# Minibinder design against an SCP2 sterol-binding domain

The target is an SCP2 sterol-binding domain-containing protein from a Thermoplasmatota archaeon.

Target sequence: MSDEADGREVLERVLEEFKEKMEEDESLRDKMEDFDRDIQVDFESGEQYNLSLDGGDVSDIKDGELEDPDITLTSDAVTLRKLLDGEIGAMEAYAKDKINLDASFTDMLKFKNLL

Starting binder: MKKKEEEKSVEELVRELREMLKGMSPAVKLFLFILNMPPNSSFSKYVAGMSEEEKEEAAEEFQRDQAVIYLAFSN

Structure prediction before any mutation:
Amino acid sequence: MSDEADGREVLERVLEEFKEKMEEDESLRDKMEDFDRDIQVDFESGEQYNLSLDGGDVSDIKDGELEDPDITLTSDAVTLRKLLDGEIGAMEAYAKDKINLDASFTDMLKFKNLL
Amino acid sequence: MKKKEEEKSVEELVRELREMLKGMSPAVKLFLFILNMPPNSSFSKYVAGMSEEEKEEAAEEFQRDQAVIYLAFSN
């Protein structure tokens, strides 16, 4: 397995898997119905992408920077690939500063309302 | 019979969230983690302008939320 990764391709894999899960899992779809997020992804290489989640519908990946995203994820592409492949866990990567998140507190409370 | 509604404990929330995540791929779990993890910087923004009493109440709830996410995504 290579220690190189393409950030755009890795991000596309994550979103495709999420879209597929949403198609097959009615319970998850129902829980995500009220989630609306603008997500910024900044790779350490300098590449920037964004996407939106609207009621569980995930947009195509767009180039560039959002002015006021709800969530900003910062990572290198290799870390994201390792997360996607299950080589490291999300909490491990976050705790070791392999990924960085900036998100509004109010958006996080919604998971309680859906459980 | 007599029944009170109770606030769900951290343990109950963790159990429910772990059950929801069961069998999901690492990619799906990562995306859900990104959507739901409350980083400390978000808390500082959230409480800006609150009174000290309001900040204390918000801090307790924020810490509970972090504990739930930490425990549910740590396996």

All structures and outcomes here are computed predictions of the binding interface, not measurements.

## Helix 2 and its surroundings

Round 1 puts threonine in place of the binder's Leu35, and predicted binding is about the same. Leucine rests against the target's Arg37 and Leu53, whereas the shorter threonine only grazes that area. The binder's Phe31 picks up Leu53, which may compensate, though contacts elsewhere are lost. The starting binder remains the working design.

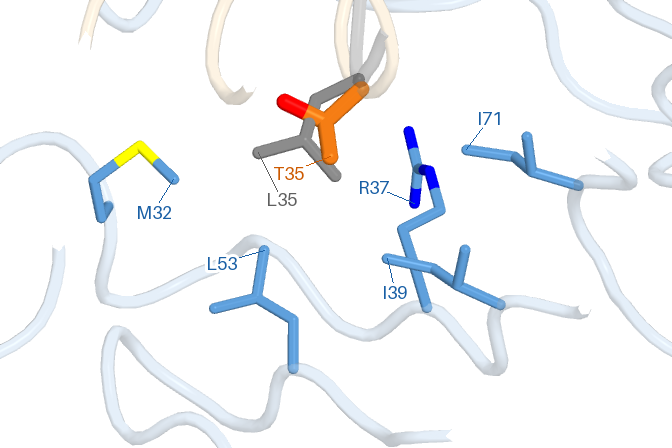
Threonine in place of Leu35 near the target's Arg37, Ile39 and Leu53, with the old side chain gray, the new one orange and target residues blue. The close-ups each come from a single predicted structure, whose polar contacts are dashed; the text counts only contacts that most of the models share.

Round 2 tries tyrosine in place of Leu32 and alanine in place of Arg64. Predicted binding is much weaker, with no reliable placement of the binder. Alanine removes a like charge near the target's Lys112, which ought to help, so suspicion falls on tyrosine crowding the target's Phe18, where leucine sits. Neither edit is tested alone.

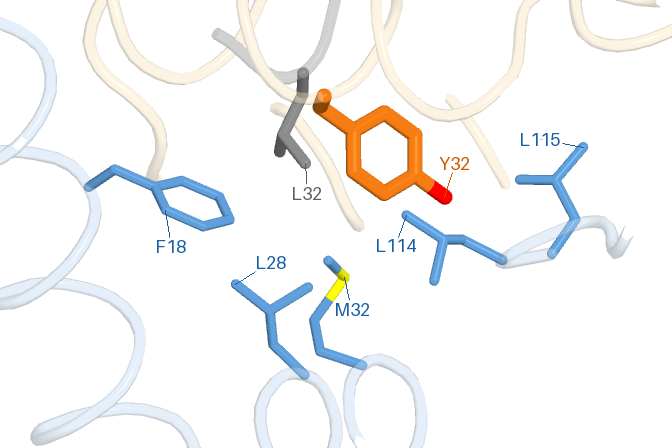
Tyrosine in place of Leu32, with the target's Phe18, Leu28 and Met32.

With valine in place of Leu30 and tyrosine in place of Glu61, round 3 is expected to give a weaker binder. Valine keeps the target's Leu83 and adds Leu84, but neighboring Phe31 loses the target's Leu51. Glu61 lies just within reach of the target's Lys112, while tyrosine finds no lasting partner. Either edit could be responsible.

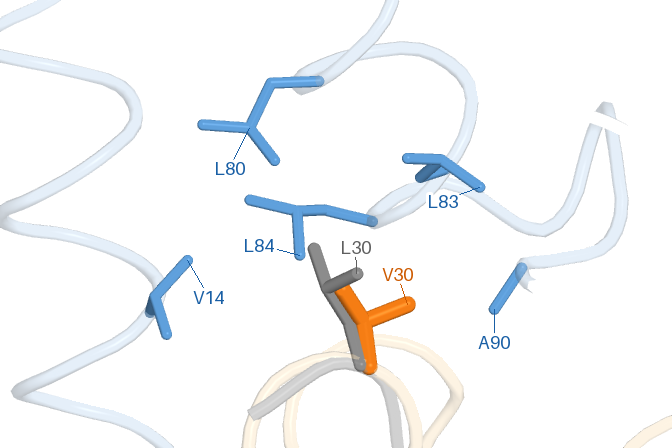
Valine in place of Leu30, with the target's Leu80, Leu83 and Leu84.

Round 4 combines valine in place of Leu30 with aspartate in place of Pro38, and the modelled interaction gets far weaker. No dependable complex emerges. Pro38 lies against the target's Met108, a greasy setting for a charge. Since the valine still allows docking in round 3, aspartate is the likelier cause.

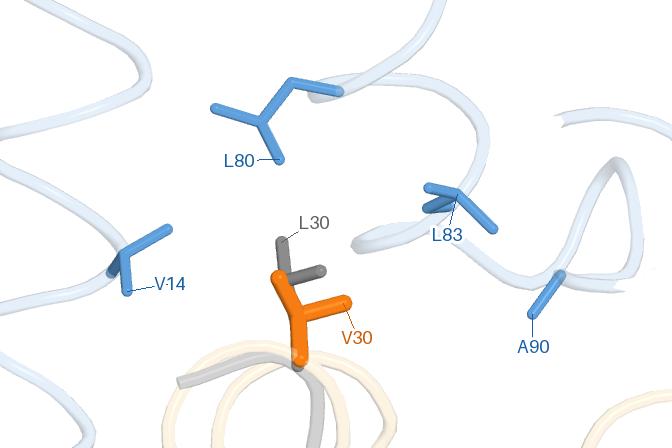
Valine in place of Leu30, with the target's Val14, Leu83 and Ala90.

In round 5, tyrosine in place of Val28 is expected to reduce affinity sharply. Valine nestles against Phe18 and Lys21 on a target helix, and the variant cannot be positioned with confidence. A large ring probably has no room between the two helices.

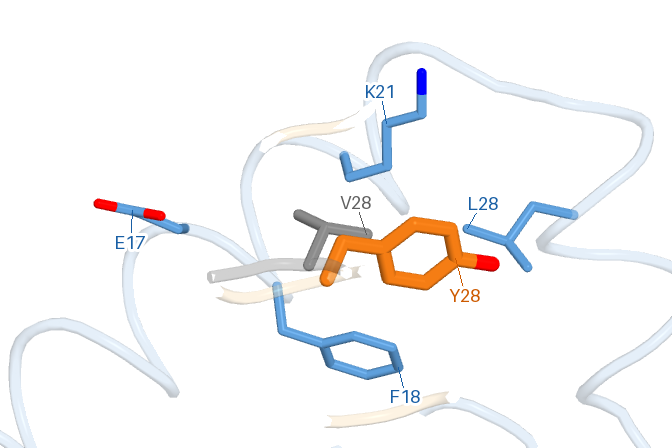
Tyrosine in place of Val28, with the target's Glu17, Phe18 and Lys21.

Round 6 brings serine in place of Met24 and lysine in place of Tyr70. Predicted binding is much weaker, and the docking is uncertain. Met24 leans on the target's Lys21 and Tyr70 on its Met91. Both edits give up nonpolar surface, but their effects cannot be separated. The working design is still the starting binder.

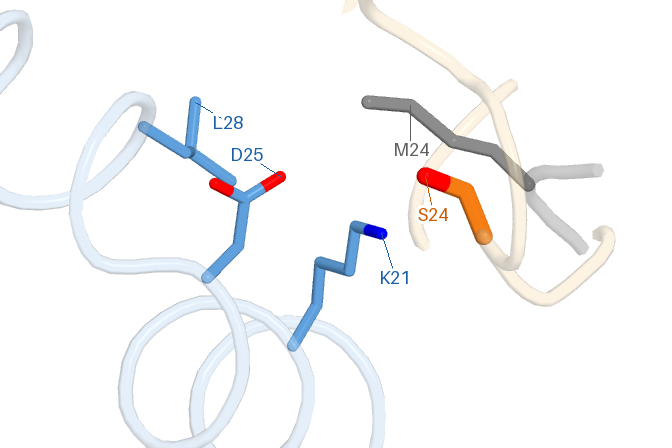
Serine in place of Met24, with the target's Lys21, Asp25 and Leu28.

## The loop and helices around Met37

Round 7 places valine in place of Pro38, and the modelled interaction gets stronger. The residue trades the target's Met108 for Phe105, while the binder's Pro39 and Phe62 lose some contacts, so the contacts alone do not explain the gain. Valine may let the loop settle more freely while keeping it hydrophobic. This variant becomes the working design.

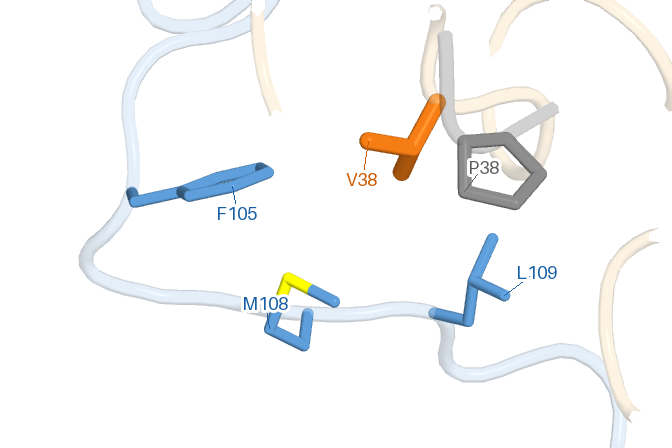
Valine in place of Pro38, with the target's Phe105, Met108 and Leu109.

Round 8, with serine in place of Pro39, is expected to yield a much weaker binder. Proline sits against the target's Leu101, and with serine no trustworthy binding arrangement appears. The ring probably supplies both nonpolar contact and a backbone restraint that a flexible, polar residue lacks.

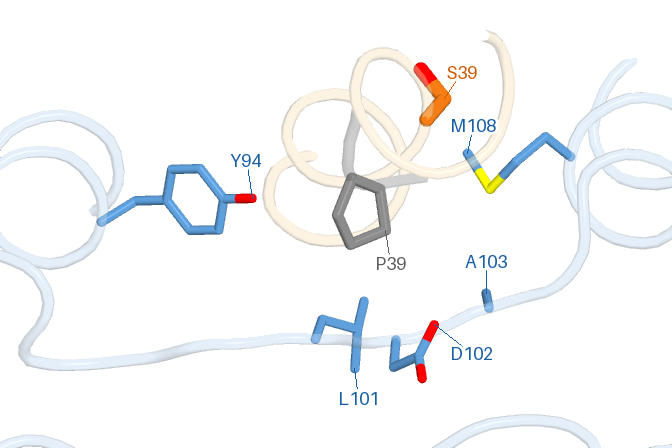
Serine in place of Pro39, with the target's Tyr94, Leu101 and Ala103.

Round 9 introduces leucine in place of Phe33 and glycine in place of Ser42. Together they are expected to reduce affinity greatly. Phe33 spans the target's Ala90, Met91, Tyr94 and Leu101, but leucine reaches only Ala90 and Met91. Glycine gives up serine's hydrogen bonds to the target's Asp102 and the backbone of Ala103. Either loss could matter, and the working design stays as it is.

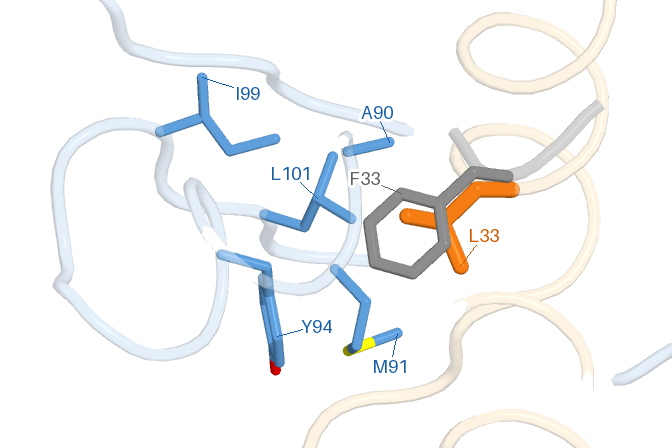
Leucine in place of Phe33, with the target's Ala90, Met91, Tyr94 and Leu101.

## The helix 2 face near the target's Phe18

Round 10 has tyrosine in place of Phe31, and predicted binding is far weaker. Phenylalanine sits among the target's Leu15, Phe18, Ile39 and Leu51, whereas tyrosine holds only Phe18 and Ile39. The sole chemical difference is a hydroxyl, which is probably costly to bury in this oily pocket.

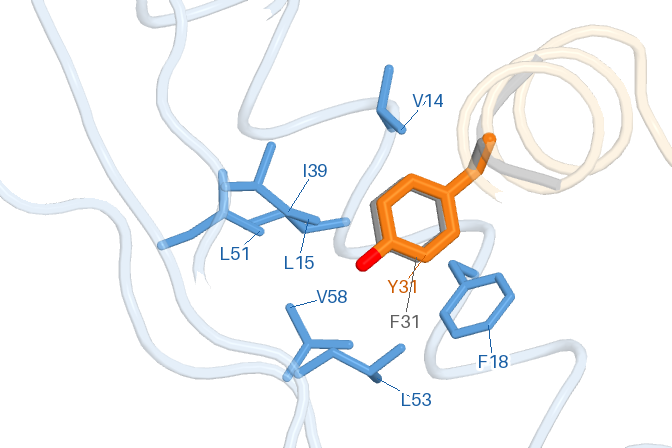
Tyrosine in place of Phe31, with the target's Leu15, Phe18, Ile39 and Leu51.

For round 11, the edits are tyrosine in place of Leu17 and methionine in place of Val28. The modelled interaction gets much weaker, leaving the binder without a credible position. Leu17 normally meets the target's Leu115, and Val28 its Phe18 and Lys21. Crowding at position 28 would agree with round 5, although the tyrosine may also contribute.

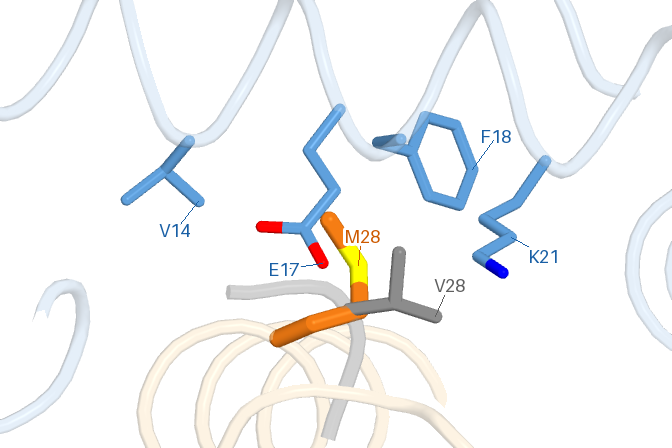
Methionine in place of Val28, with the target's Glu17, Phe18 and Lys21.

Round 12 pairs glutamate in place of Ala27 with asparagine in place of Phe62. This is expected to be a far weaker binder, and its placement is unresolved. Ala27 tucks against the target's Val14 and Glu17, where glutamate would add bulk and a repelling charge. Phe62 only brushes the target's Met108, but replacing it could disturb the binder's own fold. The round 7 variant remains the working design.

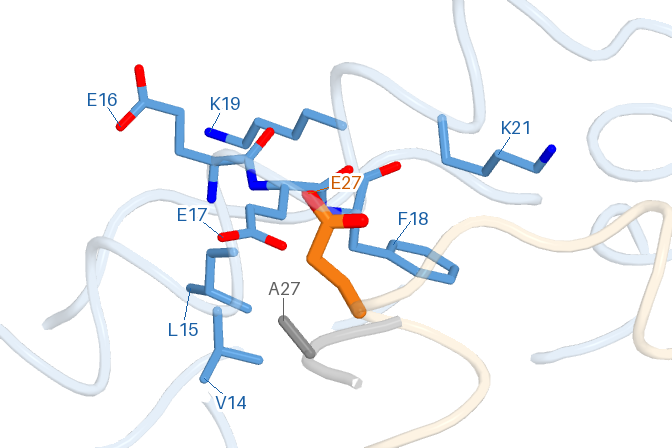
Glutamate in place of Ala27, laid onto the earlier design's pose beside the target's Val14, Glu17 and Phe18.

## Helices 3 and 4 and the contacts near Glu17

Round 13 uses tyrosine in place of Phe62 and valine in place of Ile69, and predicted binding is stronger. Tyrosine has no consistent target contact, and valine gives up isoleucine's hold on the target's Phe111, just skimming Met91. Elsewhere, the binder's Glu61 forms a salt bridge with the target's Lys112, and its Met20 meets the target's Lys31. The benefit may therefore be indirect, and neither edit can be credited alone. Both join the working design.

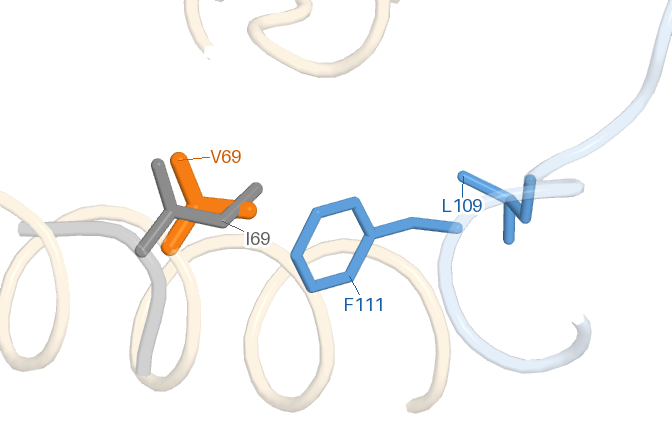
Valine in place of Ile69, with the target's Leu109 and Phe111.

In round 14, asparagine in place of Glu6 and arginine in place of Tyr70 are expected to enhance affinity. Position 6 has no regular target partner before or after. Arginine keeps tyrosine's contact with the target's Met91, plausibly through its long aliphatic stem, and the binder's Tyr46 gains the target's Phe111. Which edit helps is unclear, and both are carried forward.

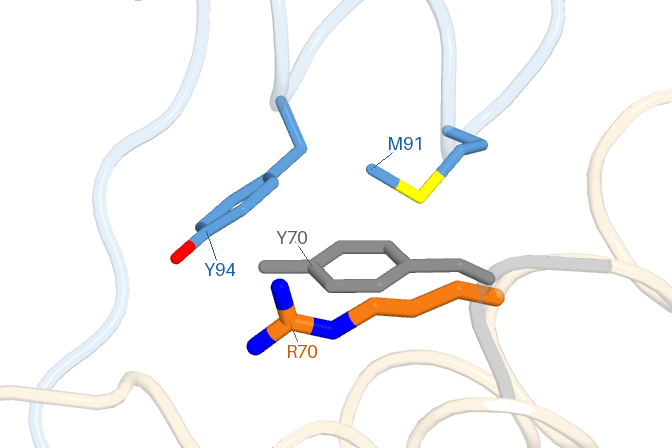
Arginine in place of Tyr70, with the target's Met91 and Tyr94.

With phenylalanine in place of Tyr46 in round 15, the modelled interaction gets much weaker. Tyrosine lies along the target's Phe105, Asp107, Met108 and Phe111 and hydrogen bonds to the backbone of Met108. Phenylalanine retains only Phe105, and the binder shifts. The hydroxyl appears to anchor helix 3 to this target loop.

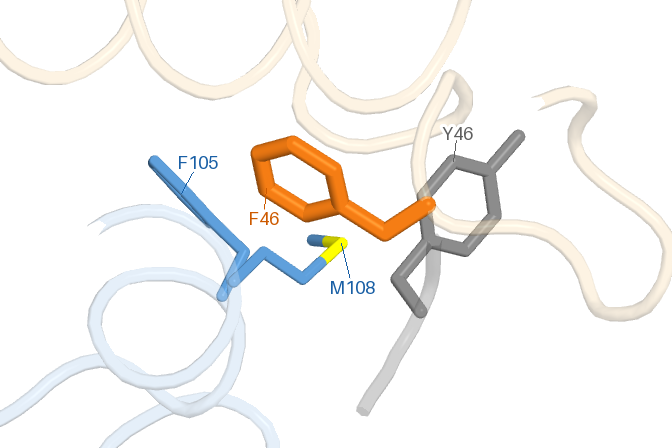
Phenylalanine in place of Tyr46 near the target's Phe105 and Met108, with the old binder laid onto the new pose.

Round 16 tests isoleucine in place of Ala27 and leucine in place of Val69. Predicted binding is far weaker, with no convincing docked structure. Val69 makes no persistent target contact in the working design, while Ala27 sits close against the target's Glu17. Too much bulk at position 27 would also fit round 12, though both rounds carry a second edit.

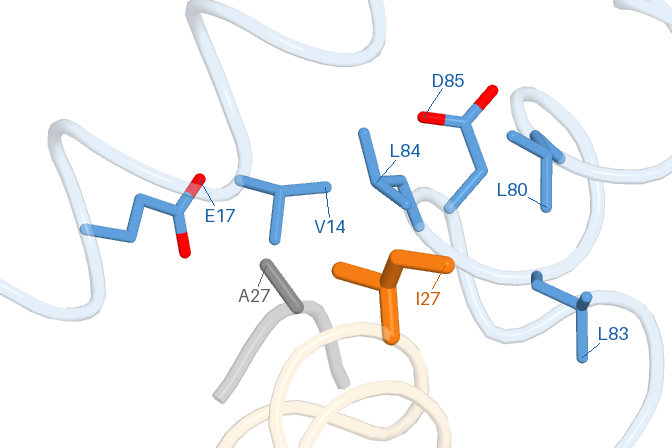
Isoleucine in place of Ala27, laid onto the earlier design's pose beside the target's Val14, Glu17 and Leu84.

## The complete interface

The best design comes from round 14 and is expected to be a much stronger binder than the start, with a confidently predicted interface. It carries Asn6, Val38, Tyr62, Val69 and Arg70.

Final binder: MKKKENEKSVEELVRELREMLKGMSPAVKLFLFILNMVPNSSFSKYVAGMSEEEKEEAAEEYQRDQAVVRLAFSN

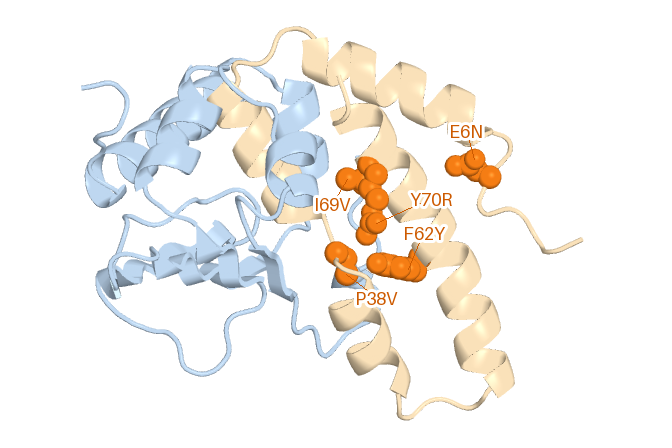
The whole final complex, with the target pale blue, the binder pale orange and side chains that differ from the start as orange spheres.

The predictions favor a largely hydrophobic helix 2 that fits the target closely. The binder's position 31 wants phenylalanine, without a hydroxyl, in the pocket formed by the target's Leu15, Phe18, Ile39 and Leu51. Position 28 favors a compact valine against the target's Phe18 and Lys21. Paired edits suggest, less firmly, keeping alanine at 27, leucine at 30 and 32, and phenylalanine at 33. Position 35 accepts leucine or threonine.

Beyond that helix, the models favor valine at 38 and proline at 39, the latter against the target's Tyr94 and Leu101. Hydroxyls suit sites where they have a partner: the binder's Tyr46 bonds to the target's Met108 backbone and, with less direct evidence of its value, Ser42 bonds to Asp102 and Ala103. On helix 4, Tyr62, Val69 and Arg70 accompany predicted gains, though none is tested alone.

The predictions argue against extra bulk where helix 2 meets the target's Glu17 and Phe18, polar groups in the Phe31 pocket or the loop at 38 and 39, and removal of the Tyr46 hydroxyl.